# Mutating a minibinder against a DUF2147 protein

The target was a DUF2147 domain-containing protein from Hyphomicrobiales bacteria. Its site lay mainly along the strands and connecting loop from S106 to T120, which mix nonpolar side chains (V114, F115, I118) with charged ones (K108, R117, D119).

Target sequence: MIDLLASSIVAVFTGLLSGPSAMATPFGIWQRADAQIEARFYPCGDKLCARVTAAKDKTARVRSGTALIQSAAKTGHNMWEGPVLDIDSSRTVAGVITLQGSETLSLKGCTATVFCRIDTWHRVK

The 63-residue starting binder paired its backbone with the target's strand and rested its second helix alongside.

Starting binder: PASRYVVVYLIDSRGRLIDIEGGFPGLRDLRRAYRRFARRLRRSGSPAARRFLREFRAFLRSQ

A model of the two together, with the target as the first chain:
């Protein structure tokens, strides 16, 4: 009977130390999975912003400093929504950013609400 | 799983989802999907179906 209480206390402390949701943040340096674009994601007030820090696509009009995300509002746990630049088409589209852990995020850009391209991004820093 | 892909939602005039989400990784897959949607929606002939197919073609051109 007493052994159950001791085991429960240890399990609770172990769970607290691992902090499953701790430090999952969209902020930092991220790279698109095709390695063509790198961007800094940073806070702009209570919103999410991003600017390109490196681009390898020579045909794109995208340069370092280009705004990828100008102001995306948080709309849920690990989710932000706002206008994003579709770098490949140079068009602004409706964007949804979703954190999928500390090292991966999904950037979804839609036109006409029904045609969506989804890109995986990986953390650099 | 593909690191870049397209999903297409078929939504009626009331905003209700009717059909189809796909992971289309390339333009060939998108063109194939367009042909499938066109065959299904031609039976309807509705203005909404024609508008959807017109916008789908425009999306394909932007890719």
């Amino acid at each position: 009977m007493i052994d159950l209480l001791a085991s429960s206390i240890v399990a609770v402390f172990t769970g607290l130390l691992s902090g499953p949701s701790a430090m999952a943040t969209p902020f930092g340096i991220w790279q698109r999975a095709d390695a063509q674009i790198e961007a800094r994601f940073y806070p702009c007030g209570d919103k999410l912003c991003a600017r390109v820090t490196a681009a390898k696509d020579k045909t794109a009009r995208v340069r370092s400093g280009t705004a990828l995300i100008q102001s995306a509002a948080k709309t849920g746990h690990n989710m932000w929504e706002g206008p994003v630049l579709d770098i490949d088409s140079s068009r602004t589209v409706a964007g949804v950013i979703t954190l999928q852990g500390s090292e991966t995020l999904s950037l979804k850009g839609c036109t006409a609400t029904v045609f969506c391209r989804i890109d995986t991004w990986h953390r650099v820093k | 799983p593909a690191s870049r892909y397209v999903v297409v939602y078929l939504i009626d005039s009331r905003g209700r989802l009717i059909d189809i989400e796909g992971g289309f990784p390339g333009l060939r897959d998108l063109r194939r999907a367009y042909r499938r949607f066109a065959r299904r929606l031609r039976r309807s002939g509705s203005p909404a179906a024609r508008r959807f197919l017109r916008e789908f073609r425009a999306f394909l051109r932007s890719q």

Every structure and binding effect here was computed rather than measured. Each variant was made from the best design so far, called the baseline, and all mutations were in the binder.

1. F59M replaced a second-helix phenylalanine that lay against the target's F115. The predicted effect was unfavorable for binding. The variant could not be placed reliably on the target, which suggested that a flexible chain was a poor substitute for the flat ring.

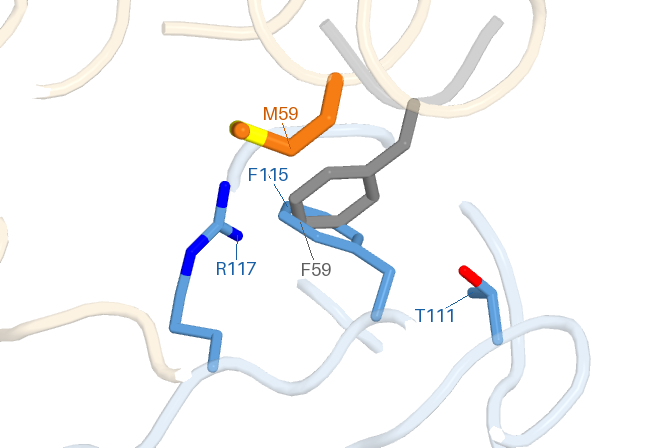
F59M near the target's T111, F115 and R117, with the old side chain in gray, the new one in orange and target residues in blue. Each close-up shows one of several predicted models, with close polar atoms joined by dashes; the text goes by what most predictions agree on, which may be fewer bonds.

2. L30W/F56W/S62G changed both helices. L30 had no steady target contact, F56 leaned on the target's F115, and S62 grazed its S89 and R91. Predicted affinity went down, and no dependable binding arrangement emerged. Tryptophan may have crowded the interface or glycine loosened the helix, but the effects could not be separated.

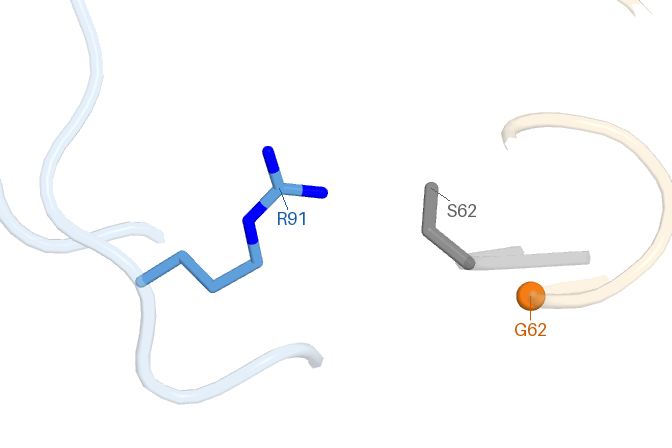
S62G near the target's R91, with the variant overlaid on the earlier pose.

3. F59D put a short, acidic side chain in place of the ring touching the target's F115. This was predicted to reduce binding, and the binder's placement became uncertain. Burying a charge is costly, so aspartate probably suited this nonpolar contact poorly.

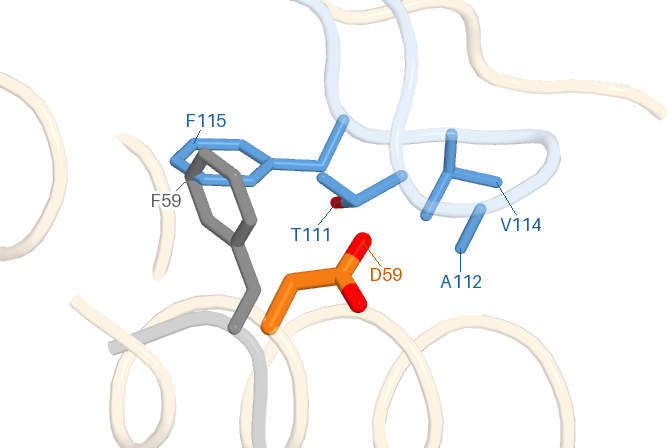
F59D near the target's T111, A112, V114 and F115.

4. V8K changed a loop valine just after the first strand, which also touched the target's F115. With it in place, modelled binding was far better than the baseline's, and the variant became the new baseline. The binder shifted: K8 made a backbone hydrogen bond with the target's V114 and lay against V114 and C116, despite the like charge of the target's K108 nearby. Binder R4 now paired with the target's I118 and lost its salt bridge to D88, while binder S3 traded a hydrogen bond with the target's T120 for one with D119. The new strand alignment may have helped, though the contacts alone did not establish that.

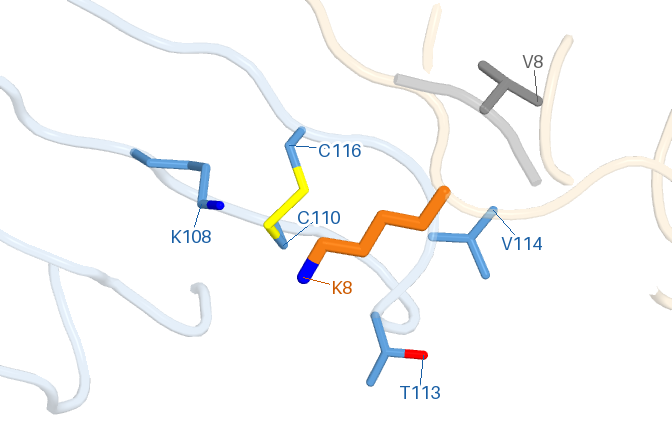
V8K near the target's K108, C110, T113, V114 and C116, with the old binder overlaid on the new pose.

5. F37L altered a first-helix residue with no lasting target contact. The variant was predicted to bind about the same and was not kept. L37 also stayed off the interface, and although binder F59 lost a contact with the target's C116, that seemed to matter little.

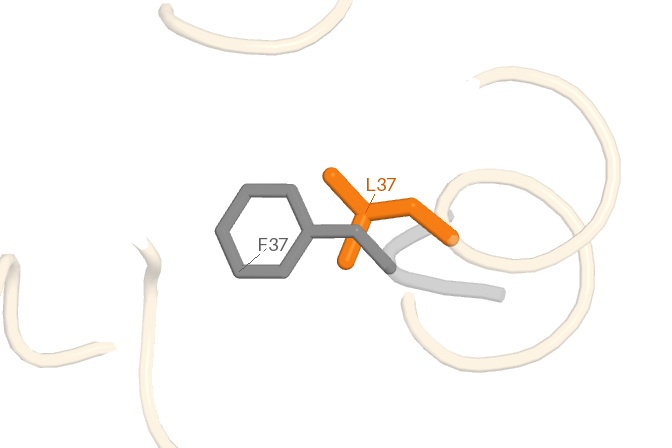
F37L, with no target residue close enough to draw.

6. K8I replaced the lysine lying along the target's V114 and C116. The computed effect was roughly neutral, so K8 stayed. I8 touched the target's F115, and the binder shifted again, recovering its original bonds to the target's T120 and D88. Apparently neither lysine's charge nor its strand alignment was essential to the earlier gain. Both residues are larger than valine, which might have mattered more.

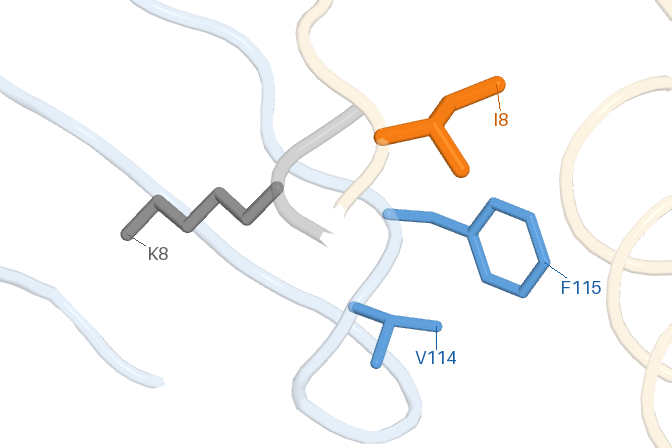
K8I near the target's V114 and F115, with the old binder overlaid on the new pose.

7. Y9F removed the hydroxyl from a second-strand tyrosine resting on the target's V114. Predicted affinity fell sharply, with no reliable placement. The contacts did not explain this, since Y9's initial hydrogen bond to the target's K108 was already absent from the baseline.

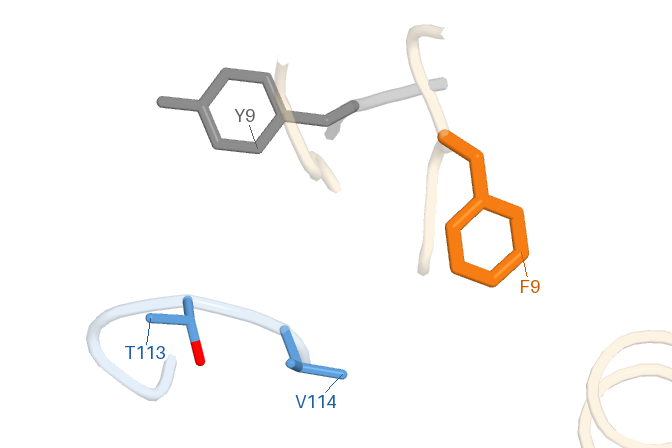
Y9F near the target's T113 and V114.

8. F59H/S62N changed the ring that now met the target's T111, F115 and C116, plus a serine brushing its S89. The pair greatly reduced predicted binding and left the complex poorly defined. The more polar histidine was the likelier cause, given the other results at position 59, but it was not tested alone.

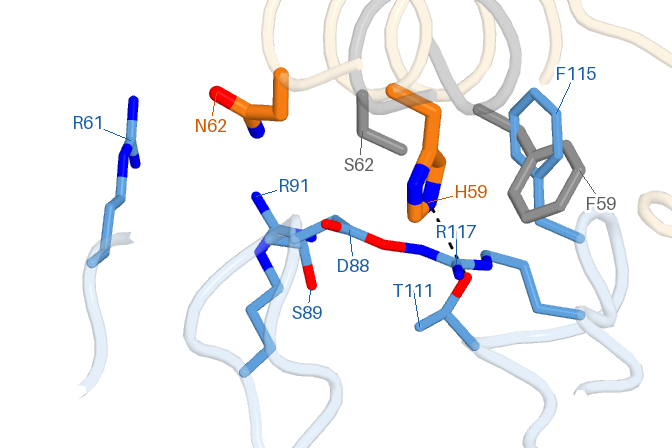
F59H/S62N near the target's R61, D88, S89, R91, T111, F115 and R117.

9. F59M, this time alongside K8, again removed the ring touching the target's T111, F115 and C116. The target was predicted to be engaged far less well than by the baseline. Again no trustworthy pose emerged, suggesting that nonpolar character alone was insufficient here.

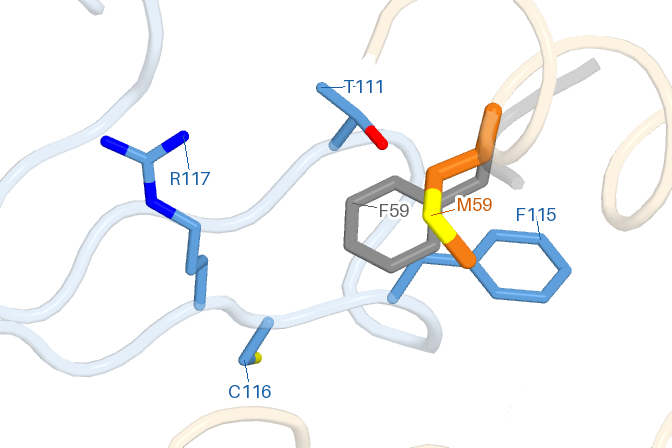
F59M near the target's T111, F115, C116 and R117.

10. V6E/Y9A/S13A changed a first-strand valine whose backbone paired with the target's C116, the tyrosine on its V114, and a loop serine off the interface. The variant was predicted to bind better and became the baseline. E6 kept the backbone bond, formed a salt bridge with the target's K108 and touched its I118, while A9 only skimmed V114. The charge pairing was a plausible reason, though no mutation was isolated. Tyrosine at position 9 was evidently dispensable in this combination.

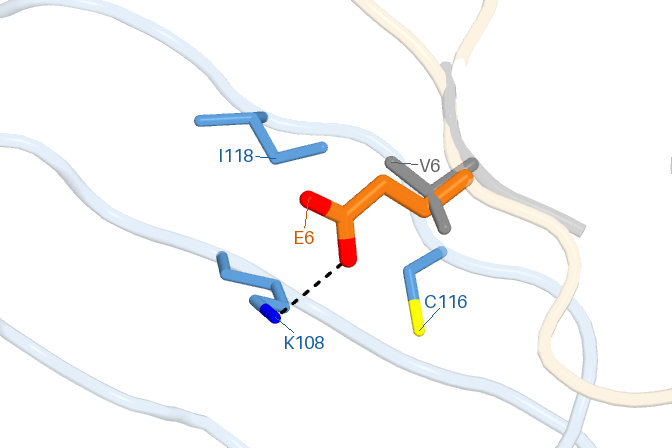
V6E near the target's K108, C116 and I118.

11. P1M/V7I/S44N replaced the terminal proline on the target's A33, a first-strand valine on its F115, and a first-helix serine with no regular contact. The predicted effect was strongly unfavorable, and the binder's position became unclear. Isoleucine may have overfilled the space beside F115, but either other mutation could have contributed.

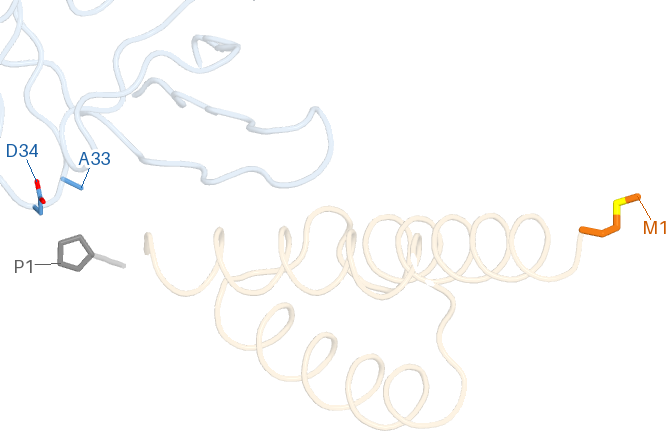
P1M near the target's A33 and D34, with the variant overlaid on the earlier pose.

12. R4E reversed the charge of a first-strand residue that lay against the target's I118 and bonded to its backbone. Predicted affinity stayed about the same, and R4 was retained. E4 kept the backbone bond, although both it and binder E6 lost their packing against I118. Backbone pairing seemed to matter more here than charge.

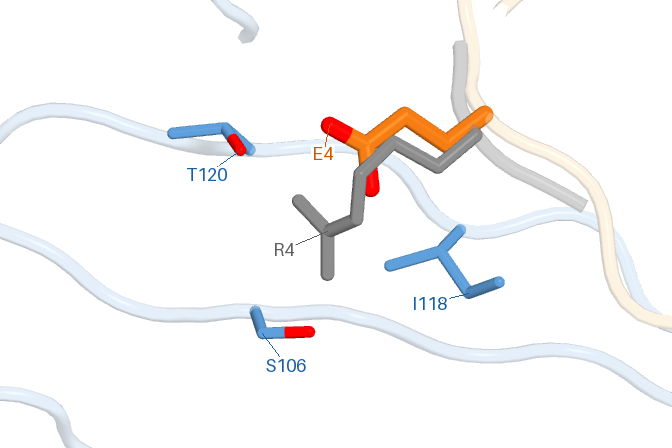
R4E near the target's S106, I118 and T120.

13. I11P/S62A changed residues in the second strand and second helix, neither then in steady contact with the target. The pair boosted predicted binding and was carried forward. P11 stayed off the interface, A62 lightly touched the target's S89 and R91, and binder F59 gained contact with the target's R117. Alanine favors helices and may have steadied this one, though proline's share was unknown.

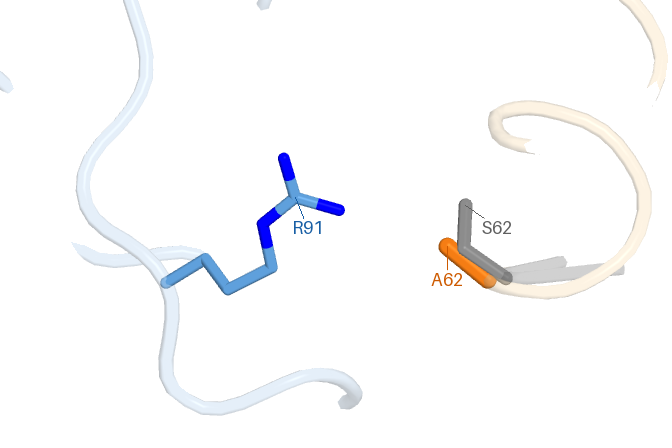
S62A near the target's R91.

14. F56V shrank a second-helix residue that pressed on the target's F115. With valine in place, modelled binding was far weaker than the baseline's. V56 still reached F115, and binder K8 picked up contact with the target's V114. A small side chain that is less at home in helices probably could not supply the ring's snug fit.

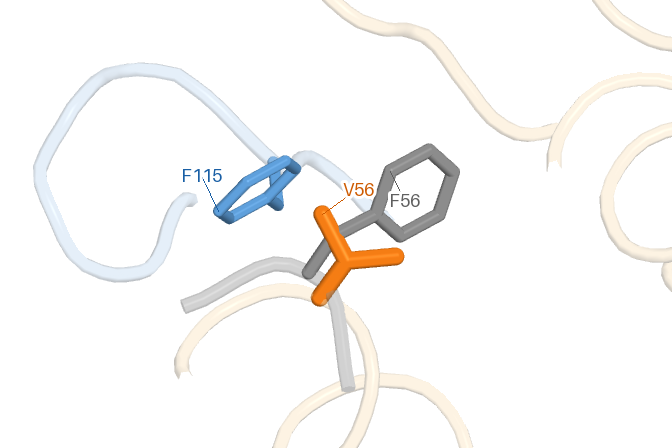
F56V beside the target's F115.

15. I20A trimmed a third-strand residue with no persistent target contact. The variant was predicted to bind better and became the baseline. A20 made no steady contact either, so the interface offered no explanation, and any benefit presumably came through the binder's own fold.

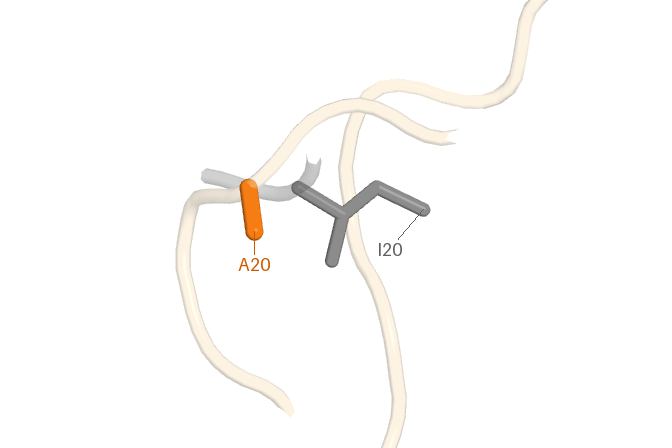
I20A, with no target residue near enough to show.

16. R4W/E6K/A9L changed the arginine on the target's I118, the glutamate paired with its K108, and the alanine grazing its V114. The predicted effect was unfavorable. W4 and K6 kept their backbone bonds and contact with I118, and L9 settled against V114, but the salt bridge was gone. Losing that attraction was a likely cause, consistent with variant 10, though again it was not isolated.

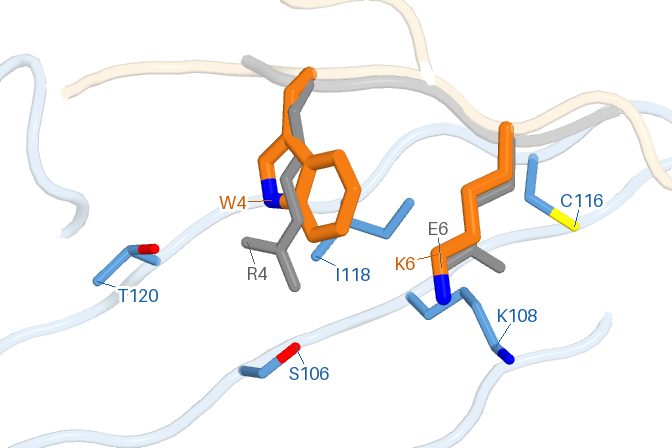
R4W/E6K near the target's S106, K108, C116, I118 and T120.

17. V7Y put a large aromatic side chain where valine met the target's F115. Predicted affinity dropped steeply. Y7 only brushed the target's V114 and F115, and binder E55 lost contact with the target's A112, although E6 gained one with its C116. As variant 11 had hinted, position 7 seemed to have little room for anything larger than valine.

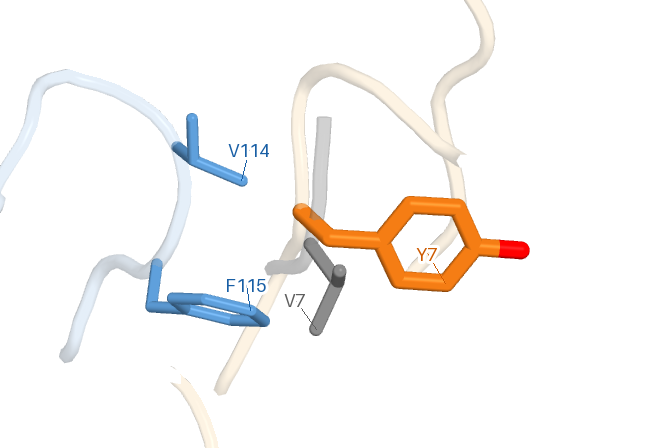
V7Y near the target's V114 and F115.

The best design was variant 15, which carried V6E/V8K/Y9A/I11P/S13A/I20A/S62A. It was predicted to bind far better than the starting binder, and its interface was modelled with confidence.

Final binder: PASRYEVKALPDARGRLIDAEGGFPGLRDLRRAYRRFARRLRRSGSPAARRFLREFRAFLRAQ

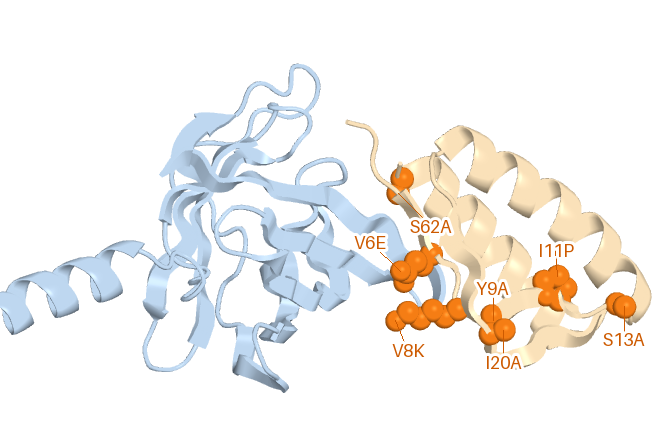
The final complex, with the target in pale blue, the binder in pale orange and side chains that differ from the start as orange spheres.

Overall, the predictions favored a binder that paired with the target's strand and surrounded its F115. Binder positions 4, 6 and 8 made backbone hydrogen bonds with the target's I118, C116 and V114, respectively. Position 4 accepted either charge, position 8 did well with lysine or, in a shifted pose, isoleucine, and position 6 appeared to prefer glutamate opposite the target's K108. Away from this core, alanine at position 20 was favored, as was P11 together with A62.

Around the target's F115, the predictions favored a compact valine at binder position 7 and phenylalanines at 56 and 59, with the unmutated F52 and E55 completing the contact. They argued against enlarging position 7, shrinking position 56, replacing the ring at 59 with a flexible or polar side chain and, more tentatively, putting a positive charge at position 6.